# Fitting a minibinder to a phasin domain

The target is a phasin domain-containing protein from Desulfosarcina, or possibly one domain of it. Its binding site is a largely nonpolar surface formed by helices and a connecting loop.

Target sequence: MDQKQMFKHMVDFNQVVFYNFFQALTLFQSQIERIANSAIDQADWIPDESLKAIELWDKSFKAACGHFRSNVDQSYEQIKKYFSG

Starting binder, with 88 residues and three helices: SSQAERNAQILAQFVEIVRRIIDRLARRRRRRRANGEETEEDEELDAEIDDLLERAERLLAEADFPEDILEQLQRLLAIFRRAYRALS

Modelled complex:
Amino acid sequence: MDQKQMFKHMVDFNQVVFYNFFQALTLFQSQIERIANSAIDQADWIPDESLKAIELWDKSFKAACGHFRSNVDQSYEQIKKYFSG
Amino acid sequence: SSQAERNAQILAQFVEIVRRIIDRLARRRRRRRANGEETEEDEELDAEIDDLLERAERLLAEADFPEDILEQLQRLLAIFRRAYRALS
């Protein structure tokens, strides 16, 4: 395996590790969403003001995760393009 | 890398603490609606919520999360603190 191939494998590994982290973020967001929906259905602990804040937070969090993932994906794609020849 | 693995571990711990915060806030609200006056049990529950919030903040300080993600997680904790203040 030459230096170019070793570098590509290192990049692929780092990409997998970043994907695992973003997958964990997505699962976390889904858990918060489920908890907020359960509170609405059962008139539970959350004041209306806090429910609205969590709903807005959920949209902002999804957007932040999506934008960062897209930027990371583009960066990895550009790196791999330079070394694929 | 080991940093991304450490971030995943910190996130897992943060998720667990958030679940505990939500559970404690739910118990505190139910007690507020049932009781007109605070009891020793309410004070102990409040201390638990304070400790969990501080631990969550410390986890975020130890993490090396992307800045935008860190800010959103901090905003989530701020929402919990505001909900908590509405109960005390």
């Amino acid at each position: 395996m030459d230096q170019k191939q070793m570098f590509k494998h290192m990049v692929d590994f780092n990409q997998v590790v970043f994907y695992n982290f973003f997958q964990a973020l997505t699962l976390f967001q889904s858990q918060i969403e489920r908890i907020a929906n359960s509170a609405i259905d059962q008139a539970d602990w959350i004041p209306d003001e806090s429910l609205k804040a969590i709903e807005l937070w959920d949209k902002s969090f999804k957007a932040a995760c999506g934008h960062f993932r897209s930027n990371v994906d583009q960066s990895y794609e550009q790196i791999k393009k330079y070394f694929s020849g | 890398s080991s940093q991304a693995e450490r971030n995943a571990q910190i996130l897992a711990q943060f998720v667990e603490i958030v679940r505990r915060i939500i559970d404690r806030l739910a118990r505190r609200r139910r007690r507020r609606r049932a009781n007109g006056e605070e009891t020793e049990e309410d004070e102990e529950l409040d201390a638990e919520i304070d400790d969990l919030l501080e631990r969550a903040e410390r986890l975020l300080a130890e993490a090396d999360f992307p800045e935008d993600i860190l800010e959103q997680l901090q905003r989530l904790l701020a929402i919990f603190r505001r909900a908590y203040r509405a109960l005390s």

All structures and outcomes here are computed predictions, not laboratory measurements. Each step alters the best design so far, called the reference. Residues belong to the binder unless identified as the target's.

## 1. Position 26

Is binding tighter, looser or the same with leucine in place of Ala26? Looser, by prediction, so the starting design remains the reference.

On the first helix, alanine rests against target Trp45. Leucine meets target Ala39 instead, and Ile22 and Leu25 also lose the tryptophan. The extra bulk probably disturbs the fit around that loop residue.

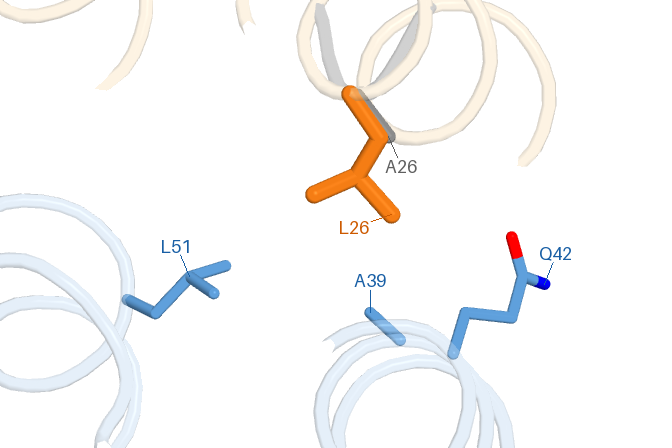
Leucine (orange) in place of Ala26 (gray), with target Ala39, Gln42 and Leu51 (blue) and the old binder laid onto the new pose. Here and below, any dashes link polar atoms that lie close in one sampled model; the discussion ignores those that don't recur across predictions.

## 2. Positions 26 and 72

What would you expect from histidine in place of Ala26 and isoleucine in place of Gln72? Much weaker predicted binding, and both are dropped.

Gln72, on the third helix, lies against target Ser60 and Phe61 and has a backbone hydrogen bond with target Trp57. The variant cannot be placed reliably on the target, so its contacts cannot apportion blame.

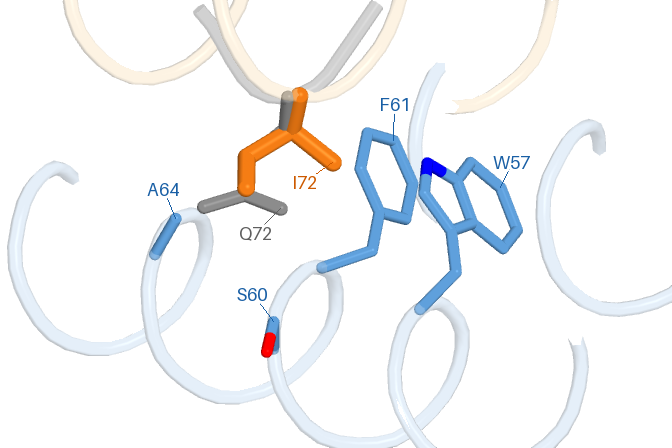
Isoleucine in place of Gln72, with target Trp57, Ser60, Phe61 and Ala64.

## 3. Position 4

Your verdict on proline in place of Ala4? Neutral in the prediction, and the reference stands.

Both residues touch target Val17. Proline often breaks helices, but this near a helix's start it probably costs little.

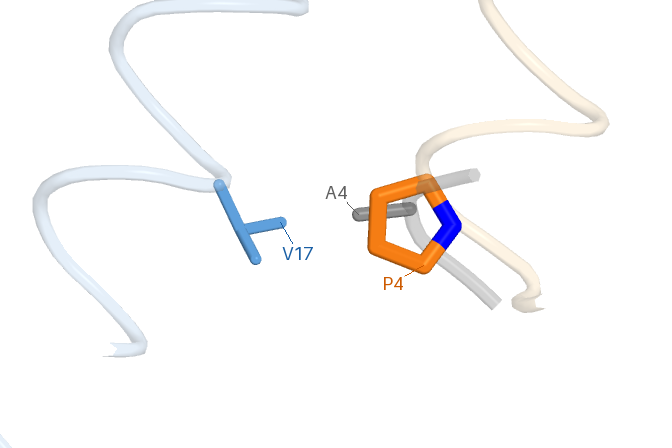
Proline in place of Ala4, with target Val17.

## 4. Positions 19 and 79

Do glutamine in place of Arg19 and phenylalanine in place of Ile79 undermine the reference? No, the variant is predicted to keep pace, though it is not adopted.

Glutamine hydrogen-bonds to target Gln31, which arginine only grazes. Phenylalanine trades target Ala53 and Trp57 for target Trp45, Ile46 and Ser50, while Ala26 loses target Trp45. Gains and losses may cancel.

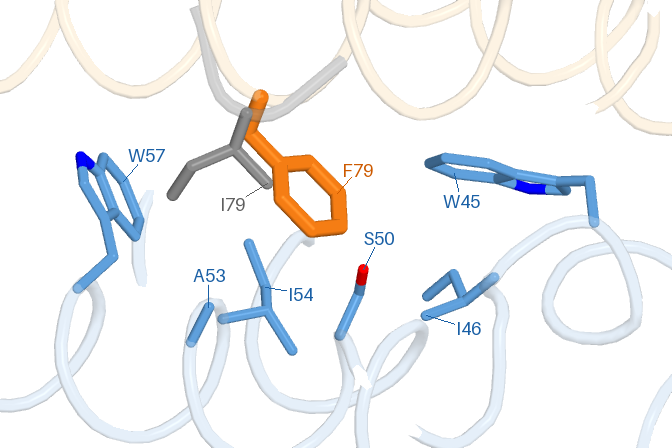
Phenylalanine in place of Ile79, with target Trp45, Ile46, Ser50, Ala53, Ile54 and Trp57.

## 5. Positions 19 and 83

Are glutamate in place of Arg19 and leucine in place of Ala83 enhancing, neutral or detrimental? Enhancing for predicted affinity, and this becomes the reference.

Both old residues hardly reach the target. Glutamate reverses the charge, forming a salt bridge with target Arg34 and touching target Ile35. The longer, nonpolar leucine reaches Trp45 and Pro47 in the target's loop. Either change could explain the gain.

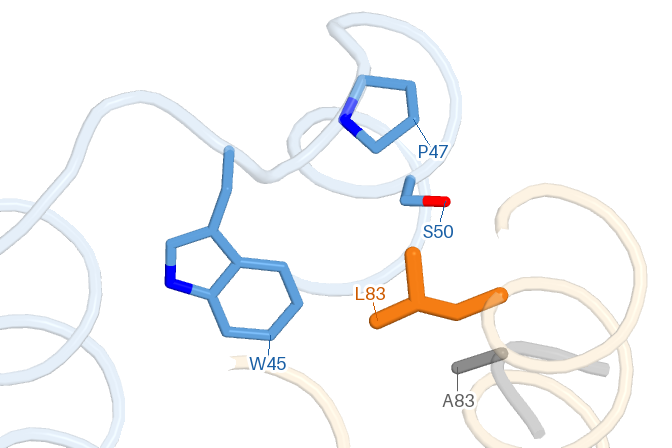
Leucine in place of Ala83, with target Trp45, Pro47 and Ser50.

## 6. Positions 8 and 82

What happens to affinity with lysine in place of Ala8 and tyrosine in place of Arg82? Predicted affinity falls, and neither is kept.

The old residues only skim the surface, whereas lysine leans on target Phe21 and tyrosine hydrogen-bonds to target Glu49. These added contacts do not explain the decline, although a charge may be costly on that nonpolar patch.

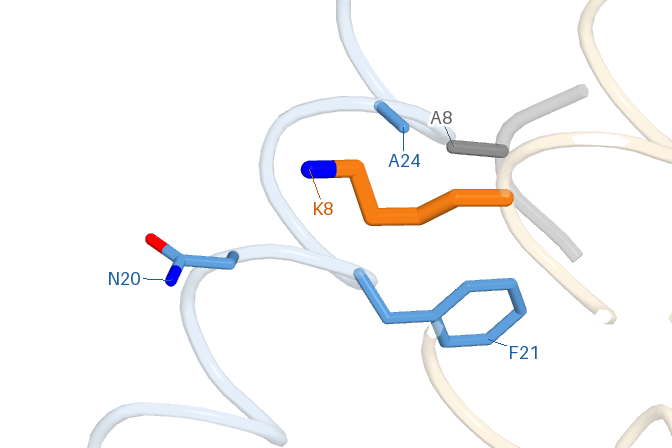
Lysine in place of Ala8, with target Asn20, Phe21 and Ala24.

## 7. Positions 4, 8 and 68

Tighter, looser or the same with proline in place of Ala4, valine in place of Ala8 and glutamate in place of Asp68? Tighter, as modelled, and all three enter the reference.

Valine covers target Phe21 and Ala24, where alanine scarcely reaches the latter. Proline sits against target Val17, and glutamate only brushes target Ala64 and His67. Valine's nonpolar fit is a plausible cause, but no variant isolates it.

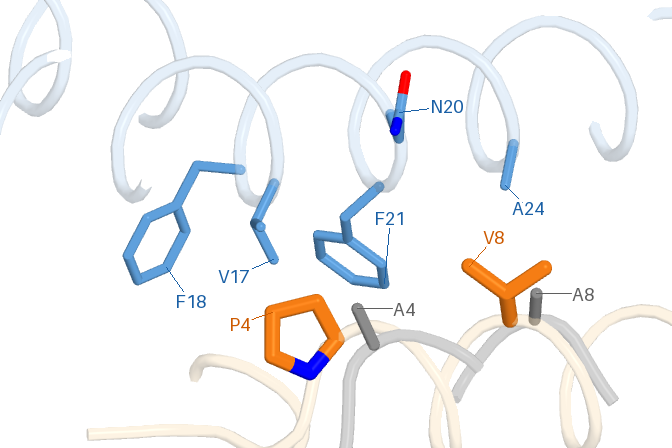
Valine in place of Ala8 and proline in place of Ala4, with target Val17, Phe21 and Ala24.

## 8. Positions 72 and 75

What should isoleucine in place of Gln72 and alanine in place of Arg75 do to binding? They are predicted to weaken it greatly, so the reference stays.

Isoleucine preserves the backbone hydrogen bond with target Trp57 and the packing against target Ser60 and Phe61. Position 75 is marginal before and after. Contacts leave the loss unexplained, but Ile72 also appears in step 2, making it the likelier culprit.

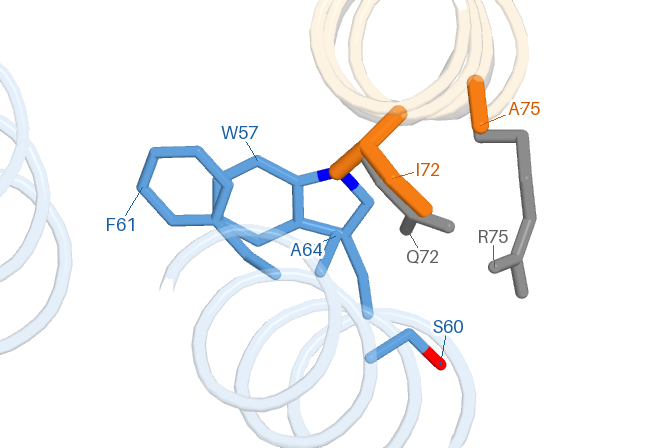
Isoleucine in place of Gln72 and alanine in place of Arg75, with target Trp57, Ser60, Phe61 and Ala64.

## 9. Position 76

What is the verdict on asparagine in place of Leu76? Strongly detrimental in the prediction, so leucine stays.

Leucine presses against target Trp57, while the variant finds no dependable binding arrangement. Asparagine is similar in size but polar, and burying its amide without hydrogen-bond partners is probably too expensive.

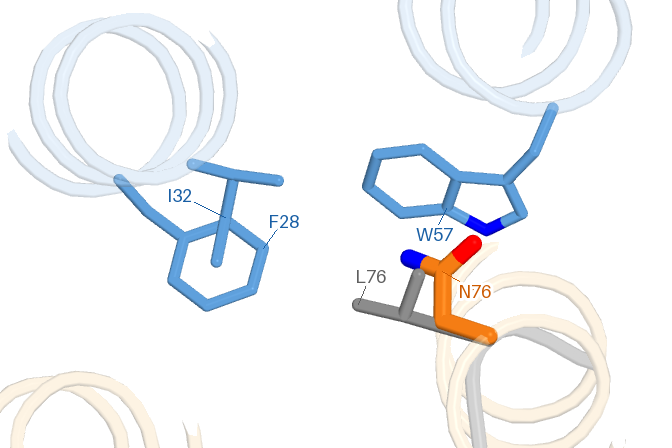
Asparagine in place of Leu76, laid onto the earlier pose, with target Phe28, Ile32 and Trp57.

## 10. Positions 11 and 82

Do methionine in place of Leu11 and tyrosine in place of Arg82 undercut the reference? No, predicted binding keeps pace, and the reference is unchanged.

Methionine retains leucine's contacts with target Leu25 and Phe28 but loses target Ala24. Tyrosine again bonds to target Glu49. Its tolerance here points suspicion toward Lys8 in step 6, without proving the case.

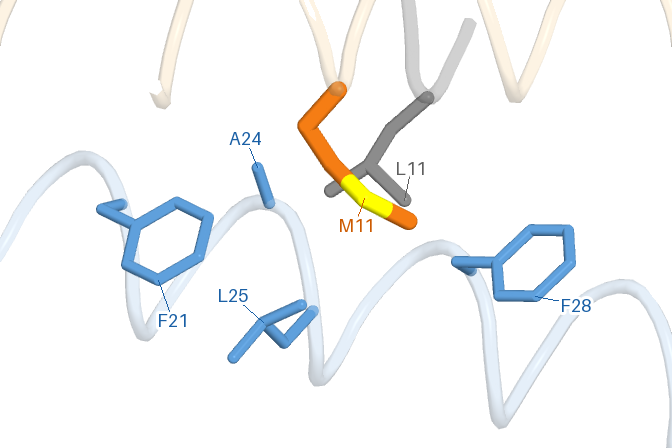
Methionine in place of Leu11, with target Phe21, Ala24, Leu25 and Phe28.

## 11. Positions 4, 19 and 76

How would you classify tyrosine in place of Pro4, phenylalanine in place of Glu19 and aspartate in place of Leu76? Highly detrimental to computed affinity, and all are discarded.

The old residues touch target Val17, Ile35 and Trp57 respectively, but the variant yields no trustworthy complex. Given step 9, a charge at position 76 is the leading suspect, though the other changes may contribute.

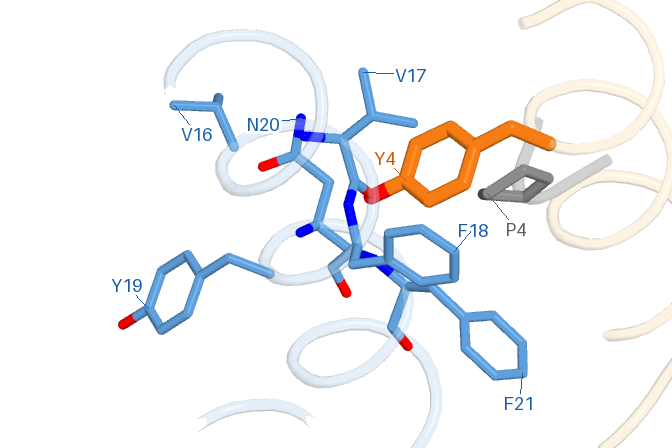
Tyrosine in place of Pro4, laid onto the earlier pose, with target Val16 through Phe21.

## 12. Position 14

How does affinity respond to leucine in place of Phe14? Predicted affinity rises, giving a new reference.

Phenylalanine lies against target Phe28, which leucine hardly touches. Elsewhere, Val18 gains target Ile35, Leu73 gains target Phe61 and Leu76 gains target Ile32. The smaller side chain may let the first and third helices settle closer to the target.

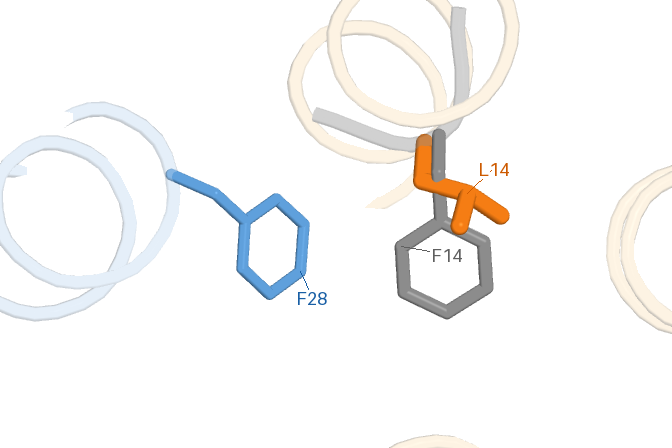
Leucine in place of Phe14, with target Phe28.

## 13. Positions 15, 19 and 68

Is binding tighter, looser or the same with alanine in place of Val15, arginine in place of Glu19 and valine in place of Glu68? About the same, as computed, so none carries forward.

Alanine still meets target Phe28 and Gln31. Arginine forfeits the salt bridge to target Arg34, and Val68 exchanges hydrogen bonds with target His67 and Phe68 for contact with target Ala64. Those polar links appear dispensable.

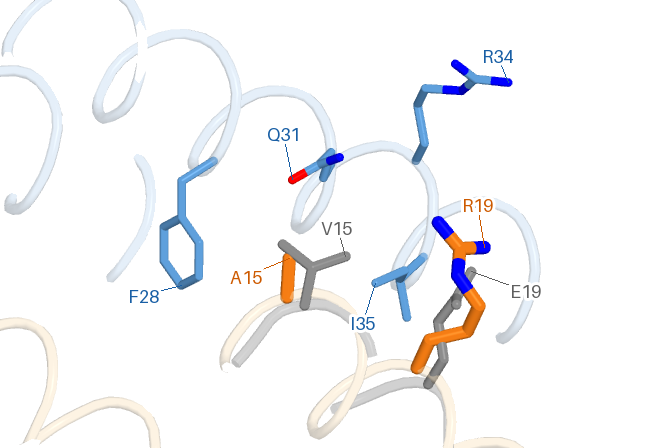
Alanine in place of Val15 and arginine in place of Glu19, with target Phe28, Gln31, Arg34 and Ile35.

## 14. Positions 19, 68 and 69

What do you expect glutamine in place of Glu19, methionine in place of Glu68 and alanine in place of Ile69 to do? Probably nothing to predicted binding, and the reference holds.

The salt bridge again disappears. Alanine keeps target Leu25 but gives up target Ala64 and Cys65, which methionine now covers. One neighbour may be compensating for the other.

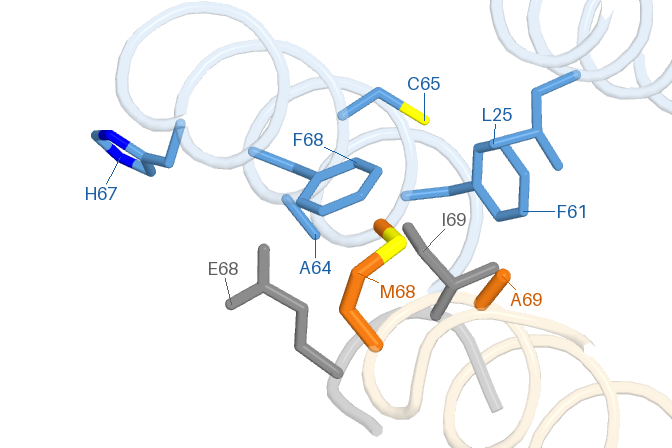
Methionine in place of Glu68 and alanine in place of Ile69, with target Leu25, Ala64, Cys65 and Phe68.

## 15. Positions 2 and 33

Your verdict on threonine in place of Ser2 and lysine in place of Arg33? Neutral, by prediction, and neither is retained.

Both changes are conservative, and neither position steadily engages the target before or after. Ile22 loses target Trp45 without evident cost.

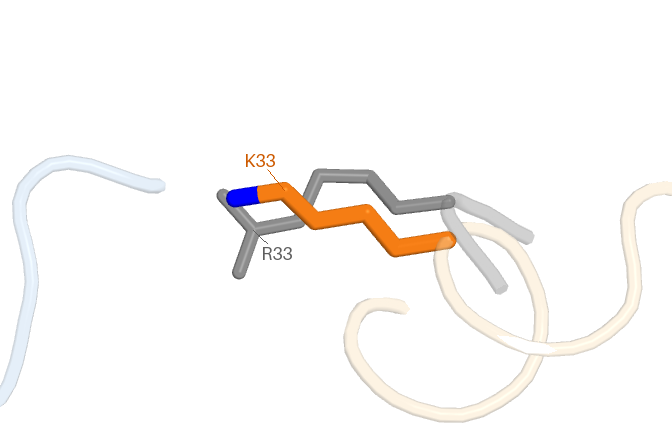
Lysine in place of Arg33, with no target residue near enough to draw.

## 16. Positions 15, 22 and 82

Do proline in place of Val15, valine in place of Ile22 and glutamate in place of Arg82 undermine the reference? No, the variant is predicted to match it, without replacing it.

Proline maintains contact with target Phe28 and Gln31, and valine with target Ile35 and Trp45. Position 82 goes from marginal contact to no lasting one. Preserved packing may explain why even a mid-helix proline is tolerated.

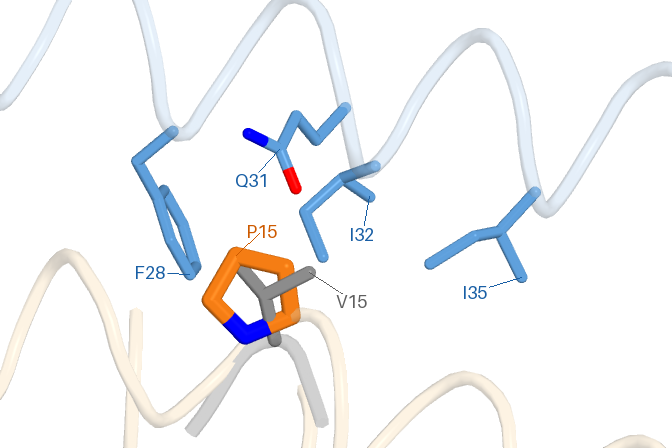
Proline in place of Val15, with target Phe28, Gln31, Ile32 and Ile35.

## 17. Position 23

Is asparagine in place of Asp23 enhancing, neutral or detrimental? Neutral for modelled affinity, so aspartate stays.

Neither side chain makes lasting contact with the target from this first-helix position, so the charge probably matters little.

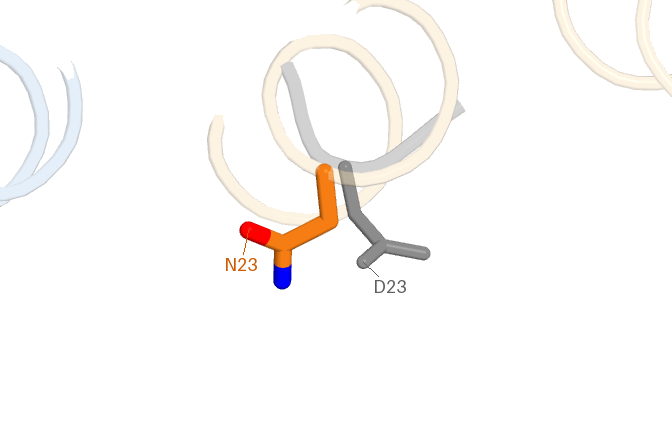
Asparagine in place of Asp23, with no target residue close enough to show.

## 18. Position 43

What happens to affinity with arginine in place of Glu43? Predicted affinity holds steady, and the reference remains.

This second-helix position stays off the interface with either residue, which probably explains why reversing its charge has so little effect.

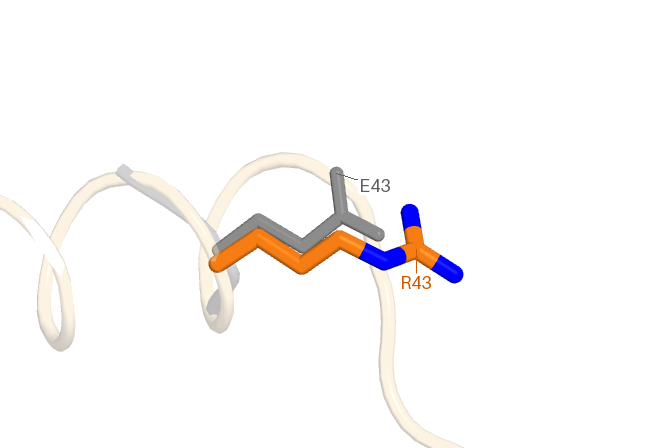
Arginine in place of Glu43, with no target residue within drawing range.

## What the target favors

The best design comes from step 12 and is predicted to bind far better than the start. It carries Glu19 and Leu83 from step 5, Pro4, Val8 and Glu68 from step 7, and Leu14.

Final sequence: SSQPERNVQILAQLVEIVERIIDRLARRRRRRRANGEETEEDEELDAEIDDLLERAERLLAEADFPEEILEQLQRLLAIFRRLYRALS

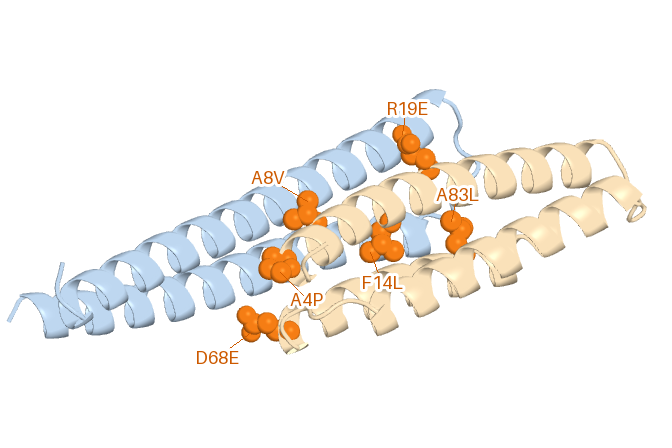
The final complex, with the target pale blue, the binder pale orange and side chains that differ from the start as orange spheres.

The predictions favor a long nonpolar face built from the first and third helices. Val8, Leu11, Val15 and Val18 follow the target helix from its Phe21 to its Ile35. Ile22, Leu25, Ala26 and Leu83 gather around target Trp45, while Leu73, Leu76 and Ile79 cover the region around target Trp57 and Phe61.

Single changes give the firmest lessons: the predictions prefer small alanine to leucine at position 26, leucine to bulkier phenylalanine at 14, and nonpolar leucine to asparagine at 76. Combined changes suggest keeping glutamine at 72, valine at 8 and leucine at 83. Positions 19 and 68 accept varied chemistry despite their attractive polar bonds, and the changes tried away from the interface make little difference.

The predictions argue against extra bulk at 26, a polar or charged residue at 76 and, less certainly, isoleucine at 72 or lysine at 8. They favor side chains that let the whole face fit, even when that means giving up a local contact.